Changing a minibinder against phosphopantetheine adenylyltransferase

The binder covers a surface of helices, strands and loops on phosphopantetheine adenylyltransferase from Alphaproteobacteria, where nonpolar side chains lie among charged ones. The structures here are computed, so read every effect on binding as a prediction rather than a measurement.

Target sequence: MKIGLYPGTFDPITYGHMDIISRAVKLVDKLVIGVAVNESKGPLFSVEERVEMVLQETAEFAKDAVIEAKPFNNLLIHFADQCNAHAIVRGLRAVSDFEYEFQMVAMNQKMDSSIETVFLMADPEHQAVSSRLVKEIARLDGDIDLFVPDGVSQRLYAKYGKTK

Starting binder, 88 residues in three helices with loops: RKLKFPSFSSLISFLYADFYLFLIQVDDYDDDDDDDEDLKELDKMLDEFEELAKENFGDNEEEIEEYRRIREELERLFRRFLEWRRRQ

Folding the sequences together gives this model.
């Protein structure tokens, strides 16, 4: 059984994340979506809320692989071992210079690994918008429907004391 | 229970995966007042990986020196990332 691990904050999950998940489920038998607890960073949503949103919004992709969403509060190296992960899924997005610079550093390293890193891309219209930007747009009364599903949108506005 | 790695390169692959996740986490939370806390968290991660390298590859000085070079490079990249974020 090939187990893939897609780690992230998912505060909240976005269409960009969902694009990656929809592709990852076609490459593995089980996809574990690792939700980083990040308590010290003061996430907008509790880890329980984030796990719930991830499962709700990815249910449609479960036809291609078993999907689990699990919180983790340790380093990815330990969590991947706990999950018996064979691959780590990493999303690429339209990026700051620093994401590309890091990827160039990683590519320059001679790598021989028992665990695969799989780079997957979101659709172009979703690549530039992070969870942070979505939260900022919502806080400023902007429309976020292009970036998150309805269920996420409603929860996000509610966190800022807004309706709809 | 101790993690086992078939090669130094596989340990470094995980380091890069953890580092990338760390960048994503820092980028997702706009809090410039916590730069010192972010650097402390990075040091903690890099210290843990150094211990894993020592446990798995013993006293291979060439690999431990390579780890330290990689660590320095990641620290420089992260500091540049923090500077970039402040300008946003």

Changes are always made in the binder, and target residues are marked as such. Each variant is built on the running best, initially the starting design, and replaces it only by ranking higher.

1. What do S13F, F22Y and F49W do together? Predicted binding is weaker. In the first helix, F13 reaches target M111 and T117, while Y22 only grazes target K41. In the second, W49 covers target L75 and I77 as phenylalanine did. However, binder D18 loses its hydrogen bond to the backbone of target I77, so the added bulk may disturb the fit nearby.

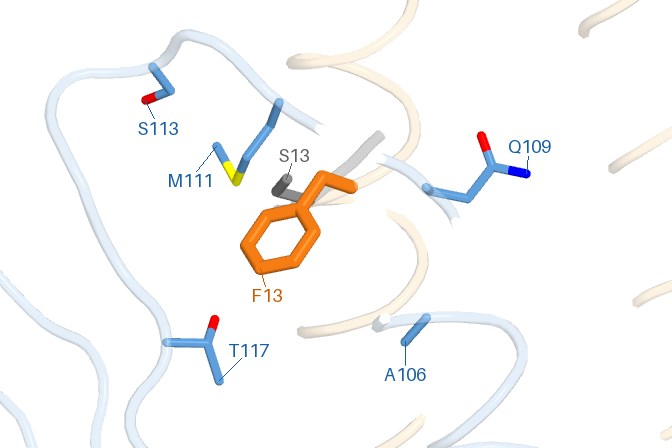
S13F near target M111 and T117, with the old side chain gray, the new one orange and target residues blue. The close-ups each come from a single predicted structure, whose polar contacts are dashed; the text goes by what most predictions agree on, which may be fewer bonds.

2. How does the design respond to D18E, L21F and D30Y? It scores far below the running best, and no reliable bound arrangement emerges. Previously, D18 hydrogen-bonded to the backbone of target L76 and I77, L21 rested against target P7 and F72, and D30 paired with target R132. All three side chains grow, so crowding is possible, but the cause cannot be assigned.

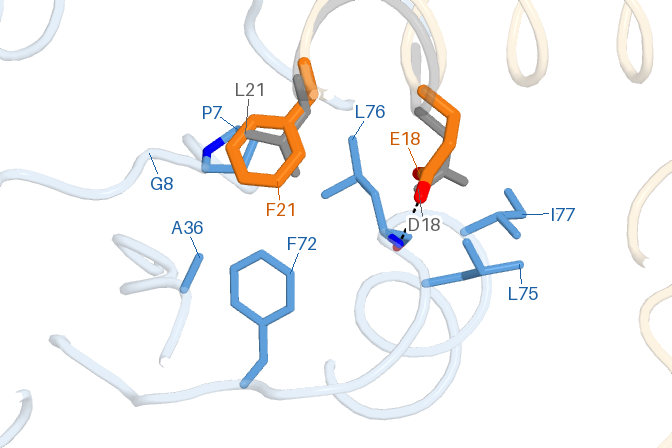
L21F and D18E with target P7, F72, L76 and I77.

3. What follows from F19M, Y29P and F81K? The variant ranks lower. M19 and K81 still touch target F102 and F98, respectively. Y29 had hydrogen-bonded to target D11 and lain against target N38, K41 and P43, whereas proline meets only target R132. Losing both the ring and the hydroxyl at the end of the first helix plausibly contributes.

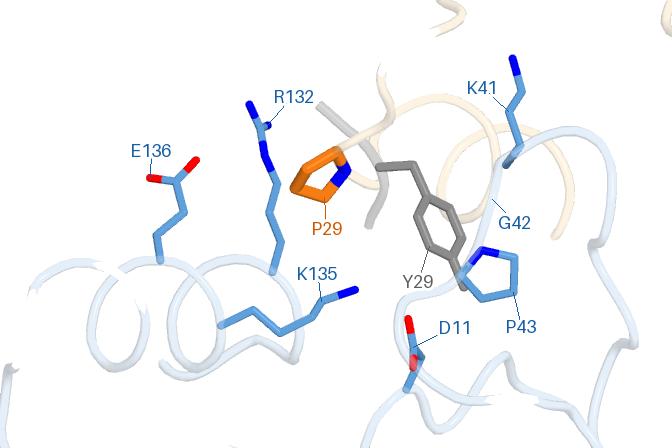
Y29P among target D11, K41, P43 and R132.

4. Where do L11F, D30S and E48S leave the design? They are predicted to be harmless, with no clear gain, and are not kept. F11 makes no lasting contact. The serines give up the salt bridge from D30 to target R132 and the hydrogen bond from E48 to target H78. Both links appear dispensable, perhaps because water can satisfy these polar groups instead.

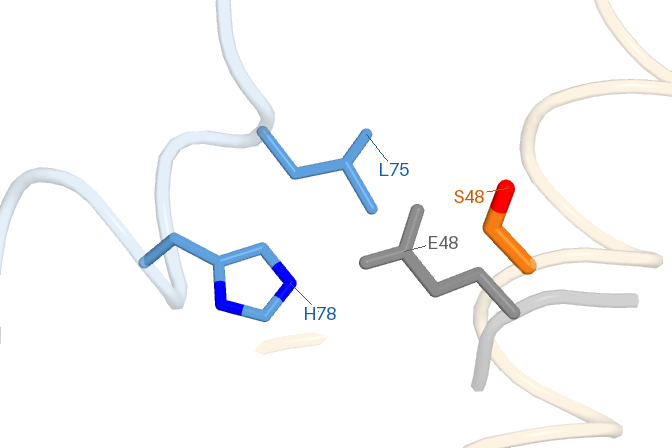
E48S beside target L75 and H78.

5. What happens with S9H, Y16V and W84M? Predicted binding is about the same, and the running best stays. H9 trades contact with target D112 for a hydrogen bond to the backbone of target K110. V16 keeps target F102 and A106 but loses Q109, and M84 keeps target F98 but loses S96. The nonpolar contacts survive, which may explain why smaller side chains suffice.

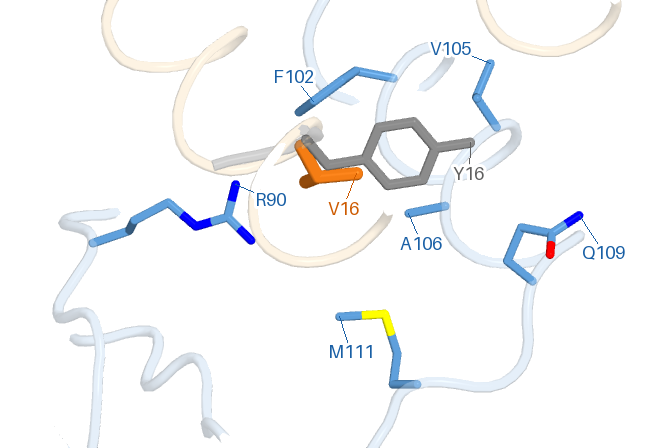
Y16V with target F102, A106 and Q109.

6. How do L11V, A17V and D18F fare? The calculation strongly disfavors them and cannot place the binder with confidence. L11 and A17 had only brushed the target. Phenylalanine at 18 cannot accept the hydrogen bonds that aspartate took from the backbone of target L76 and I77. That is a likely cost, though both valines may add to it.

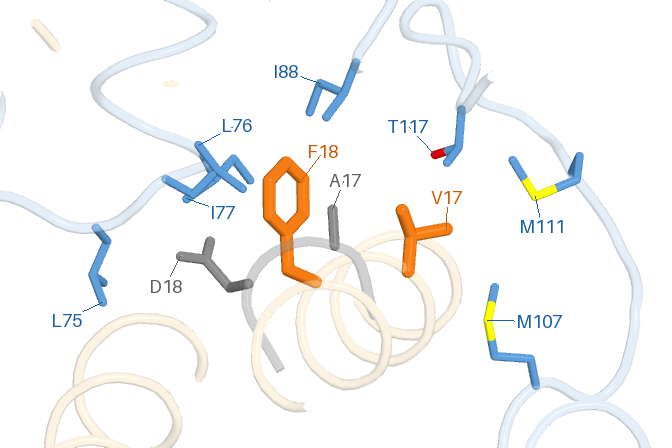
D18F and A17V near target L76, I77 and I88.

7. What is the effect of L3R, F19N and F49M? The variant ranks far lower, with no dependable model of the complex. L3 had lain against target I77, H78 and D81, F19 against target F102, and F49 against target L75 and I77. Putting charged or polar groups against nonpolar surface, and removing two rings, may together cost too much hydrophobic contact.

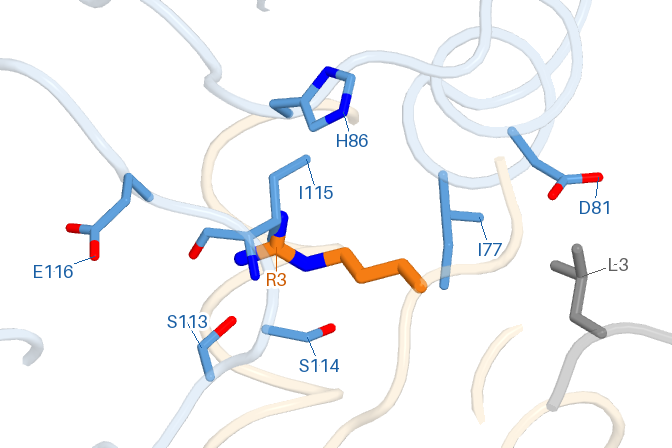
L3R near target I77 and D81, with the variant overlaid on the earlier design's pose.

8. What comes of S13I, Q25V and D27E? Predicted binding is stronger, and this variant becomes the running best. I13 settles against target M111 and I115, adding nonpolar contact where serine offered little. V25 gives up a hydrogen bond to target N38 but touches both that residue and target K41. E27 exchanges a backbone hydrogen bond to target R132 for a salt bridge with target R93. The credit cannot be divided among them.

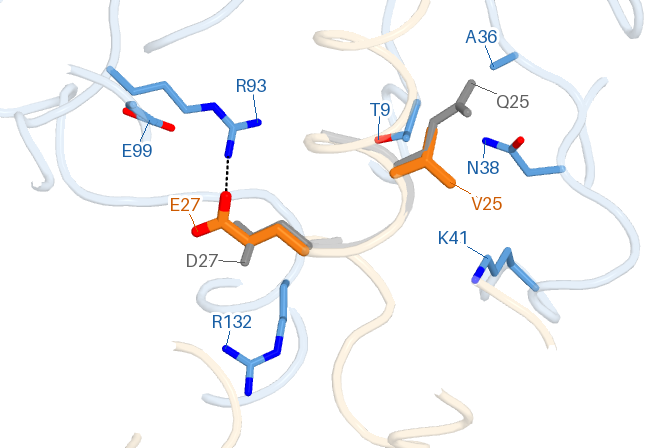
Q25V and D27E with target N38, K41, R93 and R132.

9. How do S10R, E41D and F81Y compare? They score above the running best, and all are carried forward. S10 had hydrogen-bonded to target S113, while R10 bonds to target D112 and S114 and leans on target I115. In the second helix, D41 forms a salt bridge with target K41 that glutamate did not make. Y81 keeps its ring against target F98. The new polar links may account for the gain.

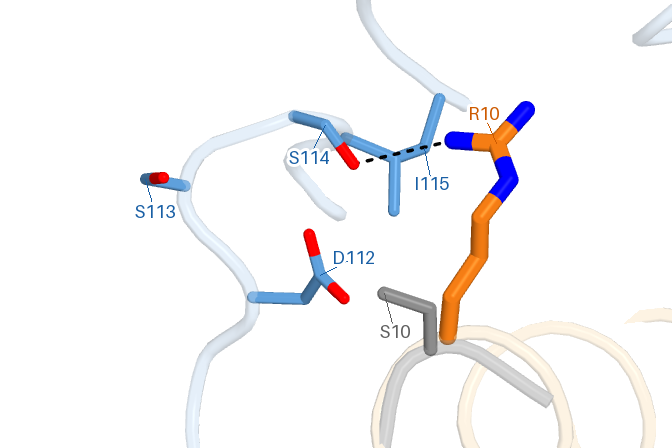
S10R beside the target stretch from D112 to I115.

10. What do I12S, F19V and L23F bring? They are predicted to be harmful. S12 loses isoleucine's contact with target Q109, and V19 offers target F102 a smaller surface than phenylalanine did. F23 does not hold even leucine's light touch on target F98. Binder D41 also loses its salt bridge, so several small losses may be adding up.

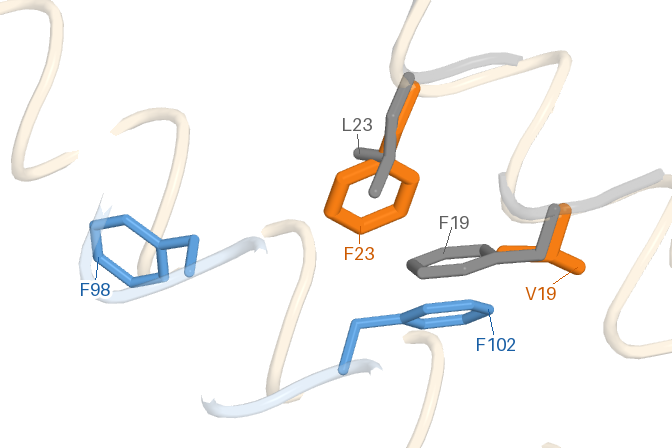
F19V and L23F with target F98 and F102.

11. What about I13F, D30Y and L77R? This variant ranks higher and takes over as the running best. I13 had touched target D112 and I115, whereas F13 spreads across target I88, I115, E116 and T117. Y30 lies against target R132, a natural partner for an aromatic ring. In the third helix, R77 gives up target F98 and F102 but stays beside the oppositely charged target E101. F13 also appeared in disfavored variant 1, so its neighbors probably matter.

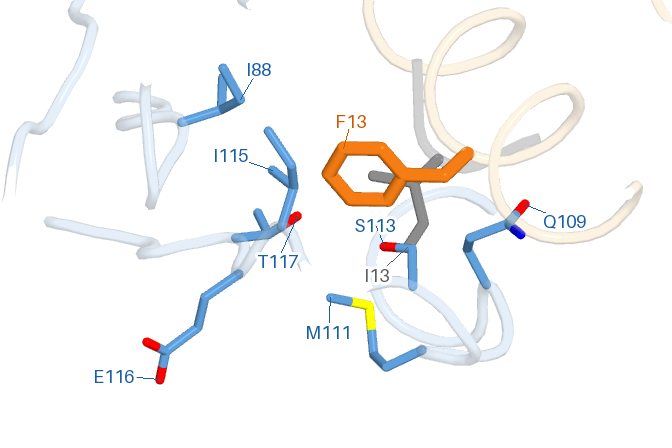
I13F among target I88, I115, E116 and T117.

12. How does the interface take R1H, F14Q and A17I? Predicted binding is much weaker. Position 1 stays clear of the target. F14 had nestled among target L76, I77, A80, I88 and I115, but polar Q14 retains only I77. I17 reaches target I88 and T117, the binder moves on the surface, and its F13 loses target I88 and I115. Removing the ring while enlarging a neighbor probably upsets this hydrophobic cluster.

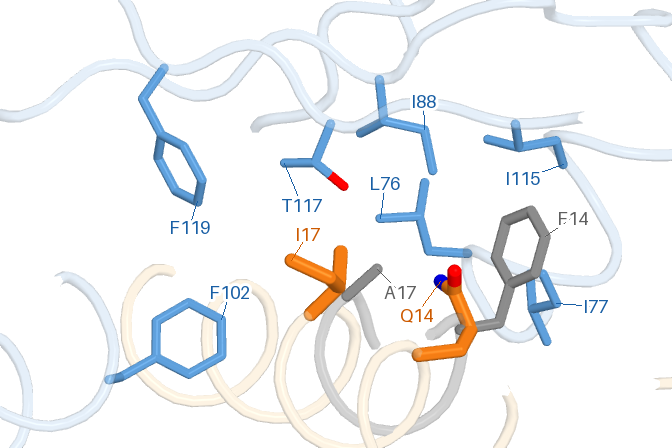
F14Q and A17I near target L76, I77, I88 and T117.

13. What results from R1H, D18E and I24E? The calculation disfavors them. H1 again makes no lasting contact, and E24 gains a salt bridge with target R90 and a hydrogen bond to the backbone of target T9. E18 keeps the backbone bond to target L76 but loses the one to I77, and binder F49 and L52 also part from target I77. Glutamate's extra carbon may spoil the spacing.

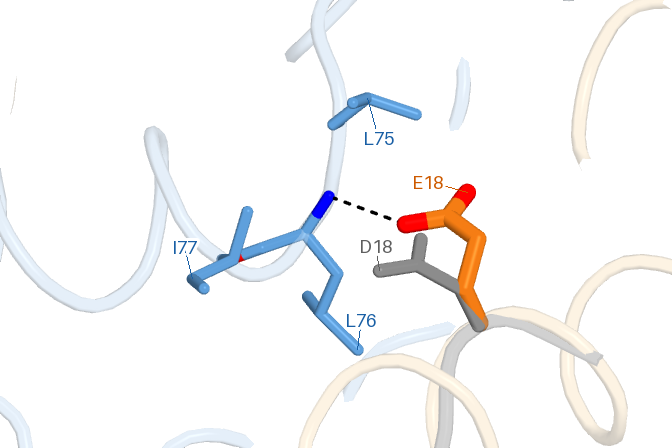
D18E beside target L75, L76 and I77.

14. Where do Y16R, D18E and F49W rank? They score below the running best. R16 only skims target F102 and V105, where tyrosine had rested on target V105 and Q109. W49, though larger, makes only glancing contact with target L75 and I77. E18 again misses the backbone of target I77, supporting the idea that aspartate has the better length, although this change is never tested alone.

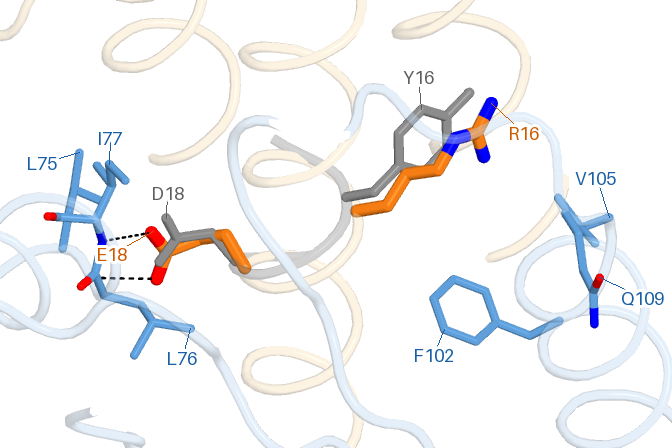
D18E and Y16R with target L76, I77, V105 and Q109.

15. What do F13V, A17V and R77E amount to? Predicted binding is weaker. V13 touches only target M111, leaving the patch that the ring covered. V17 gains target L76 and I88, but binder F14 loses target L76. E77 no longer contacts target E101, as might be expected of like charges. Lost coverage and charge reversal could both contribute.

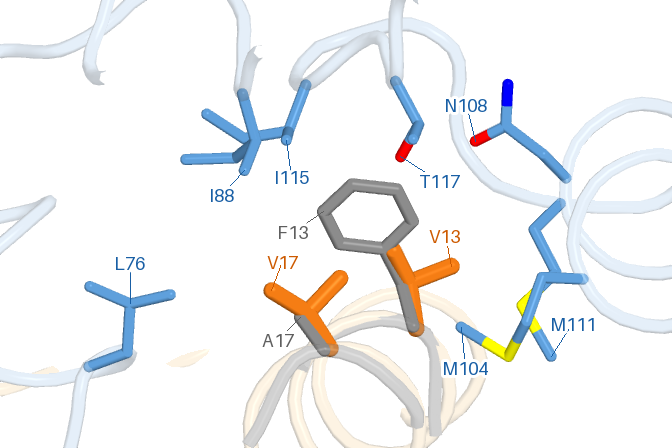
F13V and A17V near target L76, I88, M111 and I115.

16. How do A17P, F19V and Y30F perform? They rank far lower, and the binder's position becomes uncertain. A17 had brushed target L76, F19 had met target F102, and Y30 had lain against target R132. Proline lacks the backbone hydrogen that a helix needs, so it may distort the first helix. The complex survives F19V in variant 10, and Y30F removes only a hydroxyl, making proline the likeliest cause.

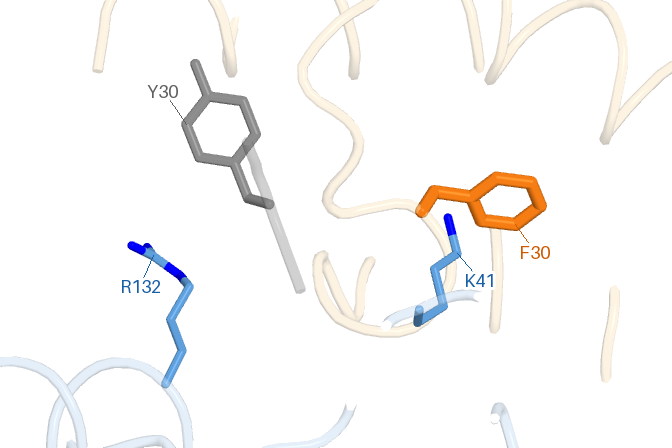
Y30F near target K41 and R132, with the variant overlaid on the earlier design's pose.

The overall best is variant 11, which ranks far above the start and has a confidently modeled interface. It carries S10R, S13F, Q25V, D27E, D30Y, E41D, L77R and F81Y.

Final binder: RKLKFPSFSRLIFFLYADFYLFLIVVEDYYDDDDDDEDLKDLDKMLDEFEELAKENFGDNEEEIEEYRRIREELERRFRRYLEWRRRQ

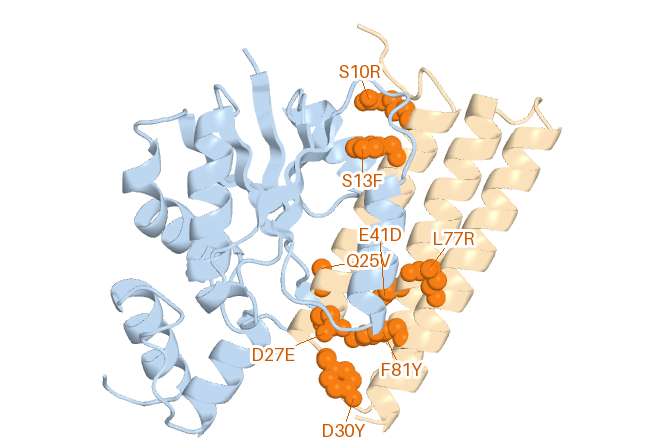
The final complex, with the target pale blue, the binder pale orange and side chains that differ from the start as orange spheres.

What does this target want from a binder? The predictions favor an intact first helix carrying most of the interface. Binder F13 and F14 cover the nonpolar patch around target I88 and I115, and the short, acidic D18 meets the backbone of target L76 and I77. Binder F19 supplies a ring against target F102, L21 fits against target P7 and F72, and Y29 offers both a ring and a hydroxyl near target D11 and P43. From the second helix, F49 covers target L75 and I77.

Around this core, the favored designs place acidic side chains at binder 38 and 41 for target K41, arginines at 10 and 77 near target S114 and E101, and tyrosines at 30 and 81 against target R132 and F98. Binder E27 is less convincing: in the final model it lacks the salt bridge to target R93 and sits near the negative charge of target E99.

The predictions argue against a polar residue at binder 14, anything longer than aspartate at 18, replacing alanine at 17, or replacing phenylalanine at 19 or 49. Because changes always come in groups, treat each of these preferences as an inference.